# Nanobody mutations against a KTSC domain-containing protein

The target was a KTSC domain-containing protein from Cytophagales.

Target sequence: MHFIKEIPHDSMRISLFEWNSKYILKFEAPNLEQSYKFSVLDFSSQKEIEELAKSSSFQEFVLQNFHSMYNEMNKHLD

Starting nanobody, numbered sequentially along the chain: QVQLQESGGGLVQAGGSLRLSCAASGTTSGIVWMGWYRQAPGKERELVAGITTGGSTNYADSVKSRFTISRDNAKNTVYLQMNSLKPEDTAVYYCAAFRIGDRVKMYWGQGTQVTVSS

This is the structural model for those sequences.
Amino acid sequence: MHFIKEIPHDSMRISLFEWNSKYILKFEAPNLEQSYKFSVLDFSSQKEIEELAKSSSFQEFVLQNFHSMYNEMNKHLD
Amino acid sequence: QVQLQESGGGLVQAGGSLRLSCAASGTTSGIVWMGWYRQAPGKERELVAGITTGGSTNYADSVKSRFTISRDNAKNTVYLQMNSLKPEDTAVYYCAAFRIGDRVKMYWGQGTQVTVSS
């Protein structure tokens, strides 16, 4: 897996990788992560993935997901 | 540590309105979501409404269109406007904050009672 770059964010780590003809966009909190995989064949450029990663609306979607993931996980851990 | 202070609960007749407030203090950097859960006697705590620092909102289906959440980011304060209240809205309402820092953690207020009489 080849690291490409990090996109700055105050609350989560956002990283872009390339692996096996895919871009992998990863969003990380300390014990939760979200990974989004994009086929190089289906997307026109790395720049499109970077713009998605910088999009405030997509970042907000990711943060809402982290909240939901945490809440649901804790229901089962008690 | 994050401390949450709720206010605005009380007794109201069905069809009435209340406005809840919740202010966060302490280590507030890294709070990415704030909102309310509620718990009625004998029931599980449930999500009511929430808002991210960027303004994205989410609501339980049972309160959609009647409740409105808003945020003042400068004051780390969220507000829940509750309109057209029904007896089934009766519960203890807990403010919550979701923080991403050294660890991911939810913080909870002490709760405020909302009672809706018929």
């Amino acid at each position: 897996m080849h690291f490409i770059k990090e996109i700055p964010h105050d609350s989560m780590r956002i990283s872009l990788f390339e692996w096996n003809s895919k871009y992998i966009l990863k969003f990380e909190a300390p014990n939760l992560e979200q990974s989004y995989k994009f086929s190089v064949l289906d997307f026109s450029s790395q720049k499109e993935i970077e713009e998605l990663a910088k999009s405030s609306s997509f970042q907000e979607f990711v943060l809402q997901n982290f909240h939901s993931m945490y809440n649901e996980m804790n229901k089962h851990l008690d | 540590q994050v401390q949450l202070q709720e206010s605005g609960g009380g007794l109201v007749q069905a069809g009435g309105s209340l406005r809840l407030s919740c202010a966060a203090s302490g280590t507030t950097s890294g709070i990415v979501w704030m909102g309310w859960y509620r718990q009625a006697p004998g029931k599980e705590r449930e999500l009511v409404a929430g808002i991210t620092t960027g303004g994205s909102t989410n609501y339980a289906d049972s309160v959609k269109s009647r409740f409105t959440i808003s945020r003042d980011n400068a004051k780390n304060t969220v507000y829940l406007q509750m309109n057209s209240l029904k007896p089934e809205d009766t519960a203890v309402y807990y403010c919550a904050a979701f923080r991403i820092g050294d660890r991911v953690k939810m913080y909870w207020g002490q709760g405020t009672q909302v009672t809706v009489s018929s």

All structures and binding effects described here were computed rather than measured.

## Trial 1: V32Q

V32Q, in CDR1, was predicted to be deleterious relative to the starting design, which served as the current lead. Val32 had rested against Leu63 on a target helix, whereas the mutant could not be placed reliably. Glutamine's longer, polar side chain was probably a poor partner for leucine.

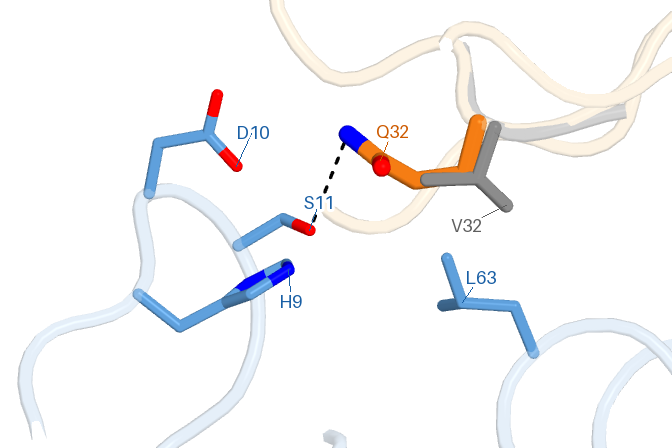
V32Q near target Ser11 and Leu63, with the old side chain in gray, the new one in orange and target residues in blue. In every panel, a dashed line is a polar contact in that particular model; the text goes by what most predictions agree on, which may be fewer bonds.

## Trial 2: V32T

Predicted affinity was lower with V32T, and the binding geometry was uncertain. Threonine has nearly the shape of valine but trades a methyl for a hydroxyl, suggesting that the contact with target Leu63 depended on nonpolar character.

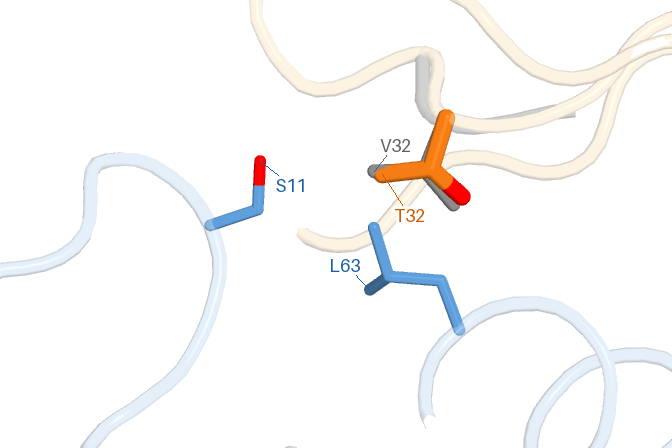
V32T beside target Ser11 and Leu63.

## Trial 3: G30K

The CDR1 mutation G30K was predicted to be neutral. Gly30 had only grazed target Ser11, while the lysine formed a hydrogen bond to the backbone of target Asp10. A bond at the edge of an interface competes with water, which may explain the lack of benefit. Gly30 was kept.

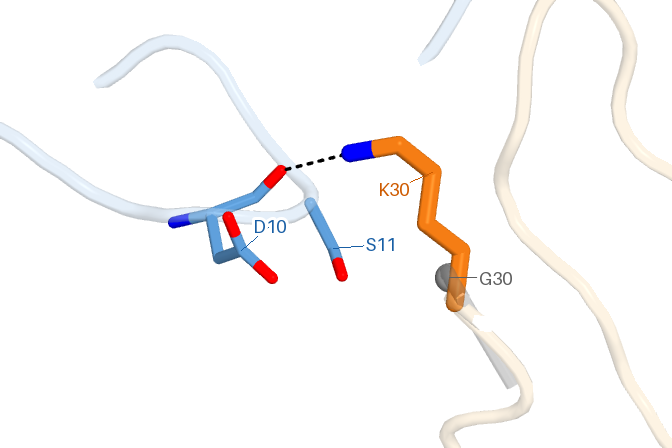
G30K with target Asp10 and Ser11.

## Trial 4: W33T

W33T was expected to reduce affinity. In CDR1, Trp33 had hydrogen-bonded to target Gln64 and lain against target His67. The mutant gave no dependable complex, plausibly because threonine is too short to replace an indole ring that spanned a turn of the helix.

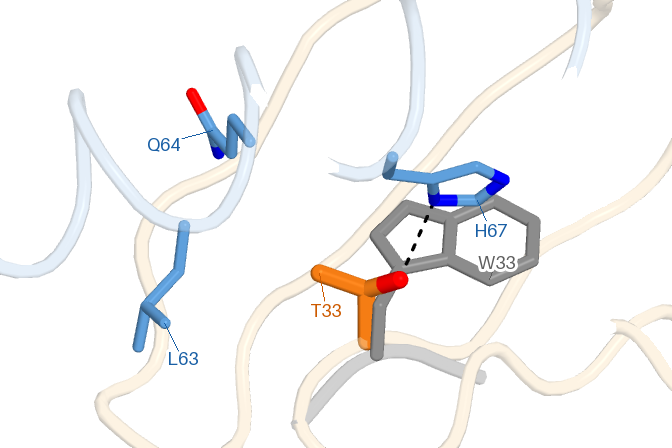
W33T facing target Leu63, Gln64 and His67.

## Trial 5: G54D

Predicted affinity fell sharply with G54D, in CDR2. The backbone of Gly54 had hydrogen-bonded to target Glu60, and the mutant's position was unresolved. Aspartate would bring a negative charge near that glutamate, and could also strain a loop shape that relied on glycine.

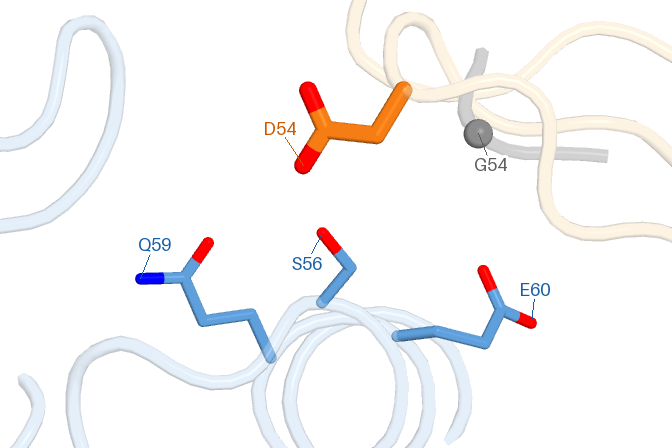
G54D near target Gln59 and Glu60.

## Trial 6: I100K

I100K, in CDR3, was predicted to be strongly deleterious. Ile100 had nestled against Ser11 in a target loop and Ala29 on a target strand. No trustworthy arrangement emerged with lysine, whose charge would probably be costly to bury there.

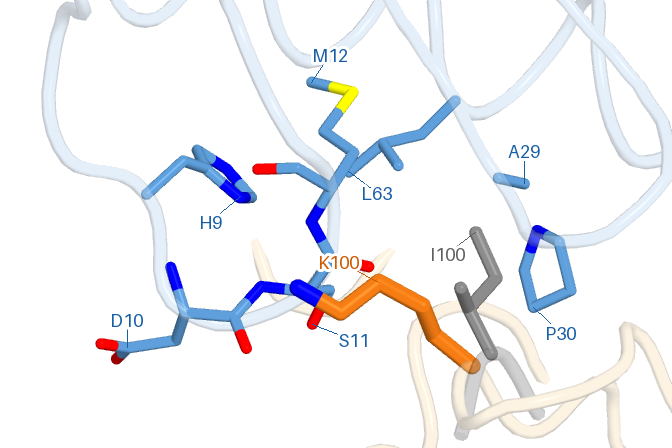
I100K laid onto the earlier design's pose, near target Ser11, Ala29 and Pro30.

## Trial 7: G30D, T52P and S56A

Together, G30D, T52P and S56A were expected to reduce affinity greatly. Gly30 had been marginal, but in CDR2, Thr52 had hydrogen-bonded to target Glu60 and leaned on target Gln64, which Ser56 bonded through both backbone and side chain. The variant lacked both hydroxyls and could not be positioned with confidence. Losing them was a plausible cause, though no single mutation could be blamed.

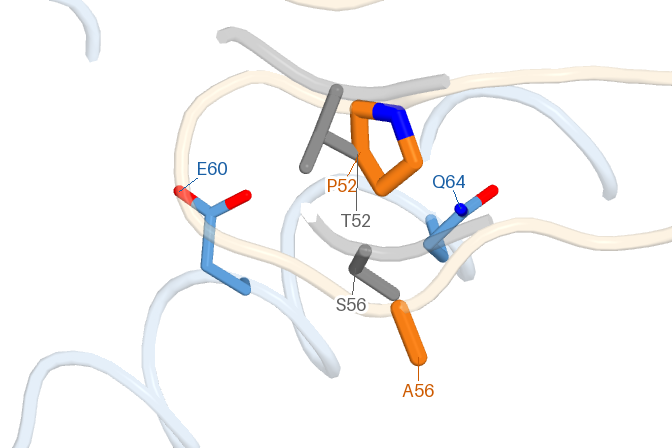
T52P and S56A laid onto the earlier design's pose, by target Glu60 and Gln64.

## Trial 8: G54H, N58Q and F98M

The combination of G54H, N58Q and F98M lowered predicted affinity and left the binding mode unclear. It altered Gly54 beside target Glu60, lengthened Asn58 in CDR2, which had hydrogen-bonded to target Gln64, and removed the CDR3 ring of Phe98 from target Phe66, His67 and Tyr70. Any of these could have contributed.

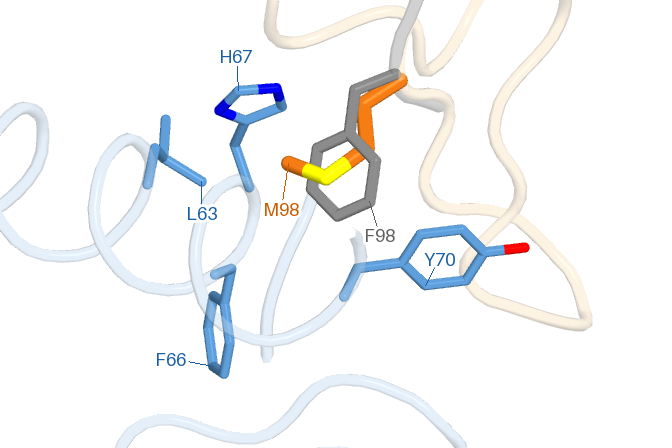
F98M with target Phe66, His67 and Tyr70.

## Trial 9: V32I

V32I was predicted to be deleterious, with no well-defined complex. Isoleucine preserved the hydrophobic character facing target Leu63, so polarity could not explain every loss at this position. Taken with the glutamine and threonine results, this suggested a need for both valine's size and its nonpolar surface.

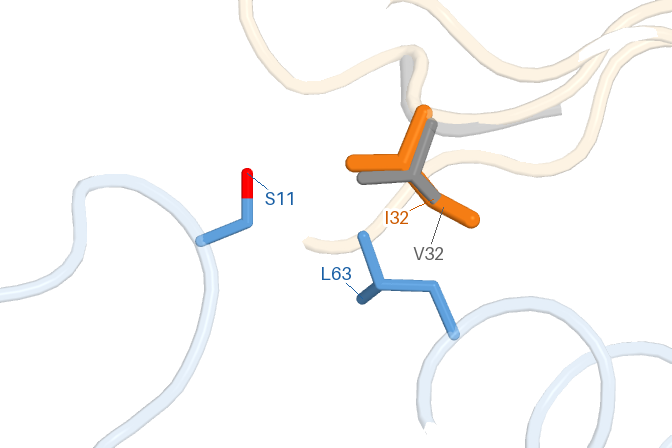
V32I next to target Ser11 and Leu63.

## Trial 10: F98W

With F98W, predicted affinity was lower. Phe98 had fitted against target Phe66, His67 and Tyr70, but the tryptophan variant had no reliable placement. The larger ring system may have crowded this part of the helix.

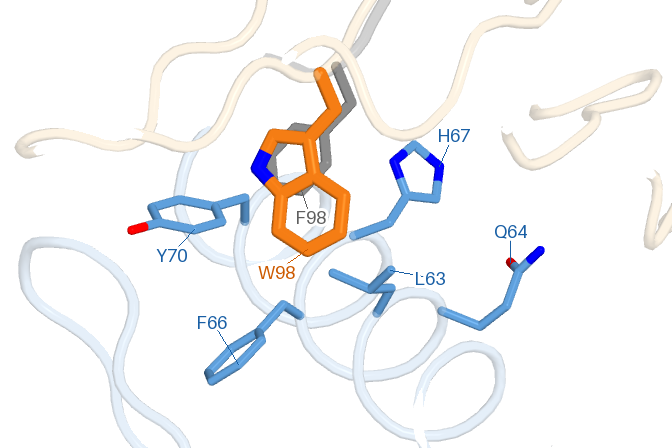
F98W among target Leu63, Phe66, His67 and Tyr70.

## Trial 11: T52K

T52K was expected to reduce affinity substantially, and the model of the complex was uncertain. Lysine might in principle pair with target Glu60, but the short Thr52 had already bonded to it while touching target Gln64. A long, flexible side chain probably could not reproduce that close fit.

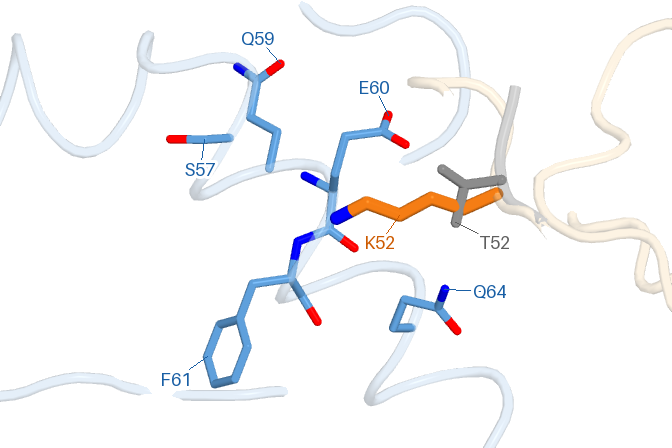
T52K laid onto the earlier design's pose, near target Glu60, Phe61 and Gln64.

## Trial 12: G54F

G54F was predicted to be deleterious, and it left the backbone hydrogen bond to target Glu60 in doubt along with the rest of the pose. Since an uncharged ring and an aspartate both fared poorly, limited room or a need for glycine's backbone flexibility seemed likelier than charge repulsion alone.

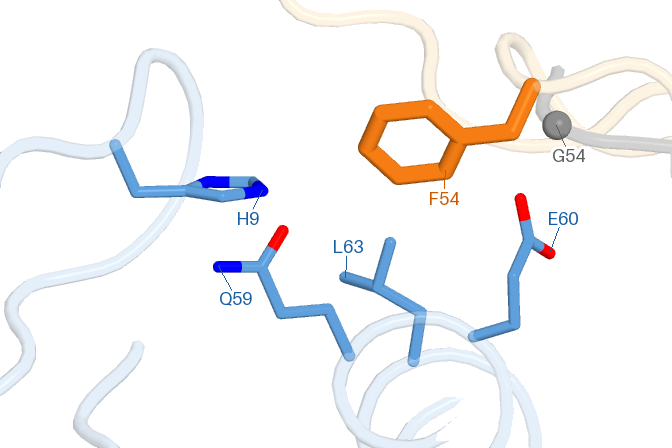
G54F near target Gln59, Glu60 and Leu63.

## Trial 13: G30S, S56T and K105P

Predicted affinity was much lower for G30S, S56T and K105P together. Ser56 had hydrogen-bonded to target Gln64, while Gly30 and the CDR3 residue Lys105 had only brushed target Ser11 and Tyr70, respectively. No convincing complex was obtained. Proline could have distorted CDR3, but its effect was not separated from the others.

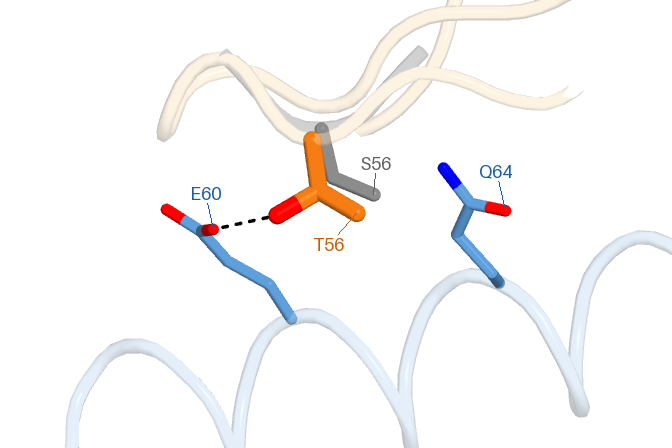
S56T beside target Glu60 and Gln64.

## Trial 14: K105T

K105T was expected to enhance affinity, and this variant became the current lead. Like the lysine, Thr105 made only glancing contact with target Tyr70. Elsewhere, the nanobody's framework residue Tyr37 lost its hydrogen bond to target Asn71. These contacts did not explain the gain, though threonine's preference for extended backbones might have steadied CDR3.

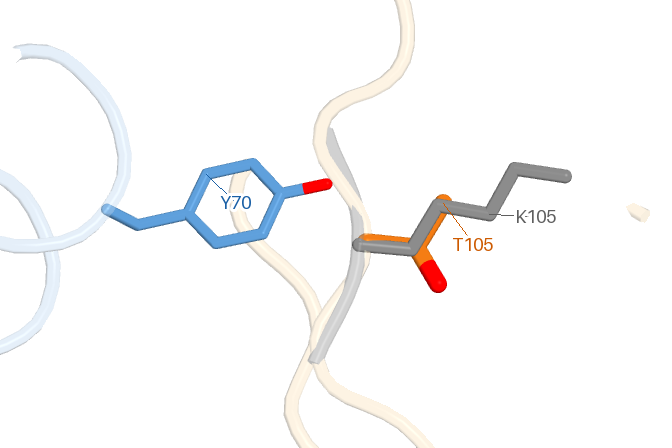
K105T near target Tyr70.

## Trial 15: I100P

Added to the current lead, I100P was predicted to be highly deleterious. Ile100 had contacted target Ser11 and Ala29, and the proline variant could not be located reliably on the target. Proline is nonpolar, but it has less reach and restricts the backbone, either of which could have spoiled the fit.

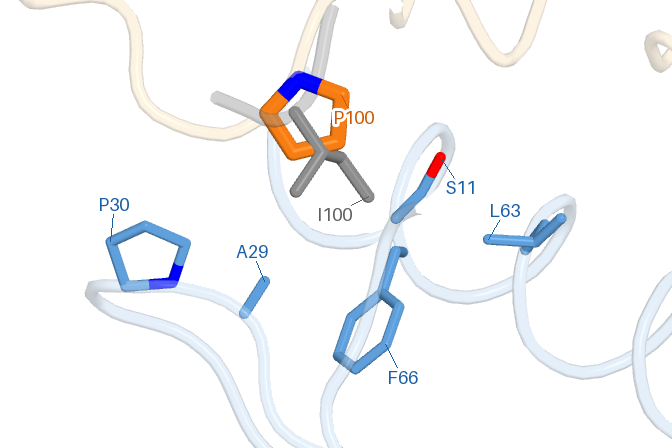
I100P laid onto the earlier design's pose, near target Ser11, Ala29 and Pro30.

## Trial 16: S56V, F98Y and G101A

A large drop in predicted affinity followed S56V, F98Y and G101A. In the current lead, Ser56 lay against target Glu60 and bonded through its backbone to target Gln64. Phe98 met target Phe66, His67 and Tyr70, and Gly101 in CDR3 skimmed target Pro30. The variant's geometry was uncertain, so the added branching, ring hydroxyl and loop stiffness all remained possible causes.

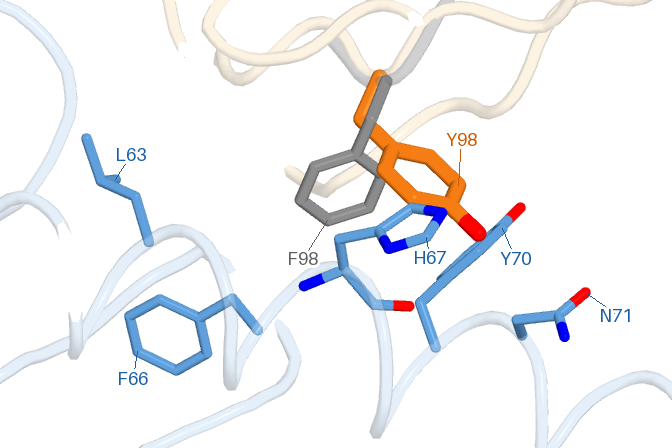
F98Y laid onto the earlier design's pose, by target Phe66, His67 and Tyr70.

## Trial 17: S56L

S56L was predicted to be beneficial and joined K105T in the current lead. Leucine gave up the backbone hydrogen bond to target Gln64 but packed against target Glu60, Phe61 and Gln64. On the nanobody, Tyr37 regained its bond to target Asn71, while Trp33 lost its bond to target Gln64 and Ile100 its contact with target Ser11.

Broader nonpolar coverage of the helix probably outweighed those losses, since even glutamate and glutamine offer methylene groups to lean on. Alanine, threonine and valine have less reach, but had been tried here only alongside other mutations.

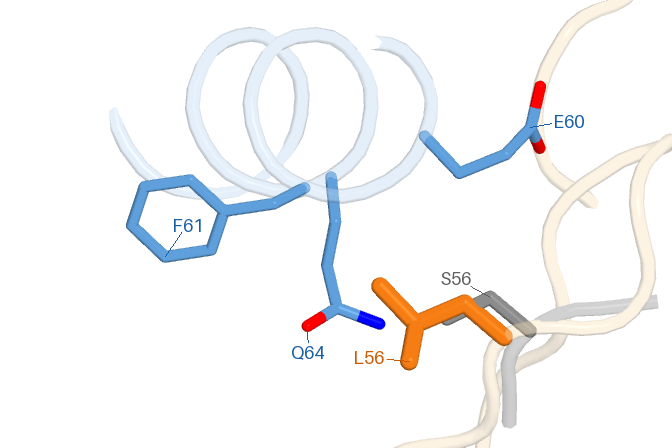
S56L against target Glu60, Phe61 and Gln64.

## Trial 18: T53P, N58S and F98L

Predicted affinity was higher with T53P, N58S and F98L, and all three entered the current lead. In CDR2, Thr53 had just reached target Glu60, and Pro53 lightly touched both it and target Leu63. Asn58 had been resting on target Gln64, which Ser58 scarcely reached. Leu98 kept the contacts with target His67 and Tyr70 but lost the one with Phe66.

Elsewhere on the nanobody, framework Leu47 gained contact with target His67, Met106 in CDR3 lost it, and Leu56 came away from target Phe61. Proline may have stiffened CDR2, or the smaller side chains may have let the helix settle differently, but no mutation could be credited individually.

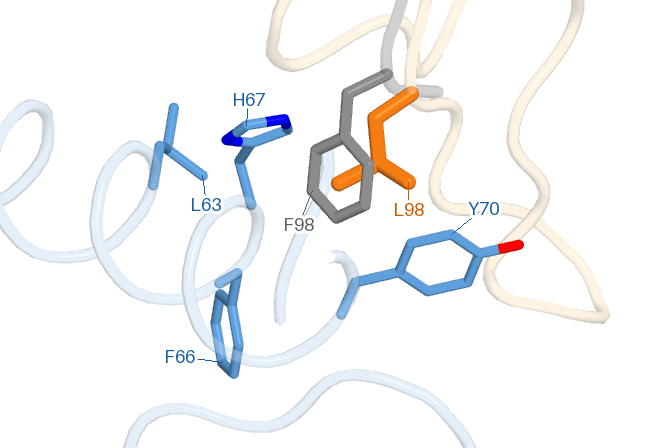
F98L with target Phe66, His67 and Tyr70.

## Trial 19: I100T

I100T was expected to reduce affinity markedly and was not kept. Ile100 had still been in contact with target Ala29, whereas the mutant yielded no credible binding mode. Threonine retains isoleucine's branching but is shorter and polar. Together with the lysine and proline results, this pointed to a need for a hydrophobic side chain with enough reach.

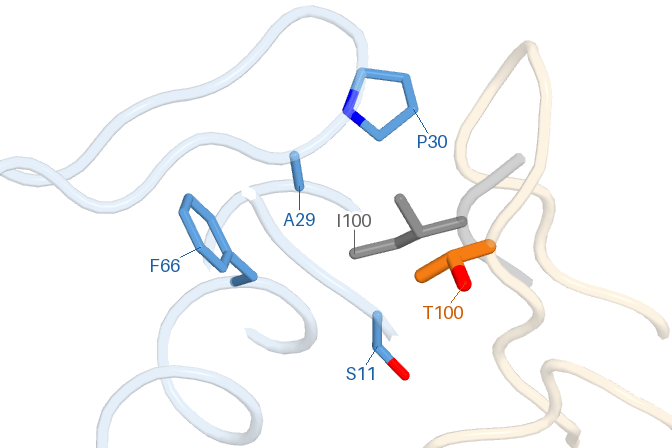
I100T near target Ser11, Ala29 and Pro30.

## The final design and what the target favors

The best design came from trial 18 and carried T53P, S56L, N58S, F98L and K105T. Its predicted affinity was much higher than that of the starting nanobody, and its interface was modelled with confidence.

Final sequence: QVQLQESGGGLVQAGGSLRLSCAASGTTSGIVWMGWYRQAPGKERELVAGITPGGLTSYADSVKSRFTISRDNAKNTVYLQMNSLKPEDTAVYYCAALRIGDRVTMYWGQGTQVTVSS

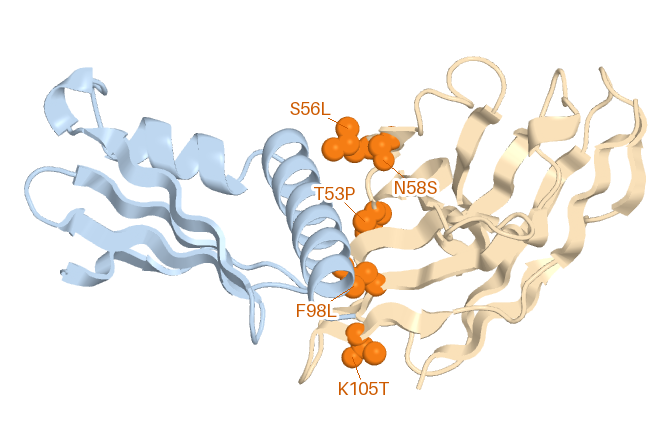
The final complex, with the target in pale blue, the nanobody in pale orange and the side chains that differ from the start as orange spheres.

The predictions favored close coverage of the target helix from Glu60 to Asn71. At one end, they favored the nanobody's short, polar Thr52 and its Gly54 backbone for hydrogen bonds to target Glu60, with nonpolar Leu56 lying over target Glu60 and Gln64. Target Leu63 was best matched by the compact, hydrophobic Val32.

Farther along, the nanobody's large Trp33 ring, Leu47 and Leu98 surrounded target His67, while its Tyr37 hydrogen-bonded to target His67 and Asn71. Target Tyr70 was covered by the nanobody's nonpolar Leu98, Val104 and Met106, the last also forming a backbone hydrogen bond. Beyond the helix, the predictions favored hydrophobic Ile100 against target Ala29. They also preferred threonine to lysine at the nanobody's peripheral position 105, for reasons the contacts did not reveal.

On the nanobody, the predictions argued against polarity or extra bulk at position 32, a small residue at 33, lysine at 52, replacing glycine at 54, tryptophan at 98, and charged, polar or proline residues at 100. Hydrogen bonds alone were a poor guide: G30K added one without changing predicted affinity, while S56L traded some for packing and was predicted to be beneficial.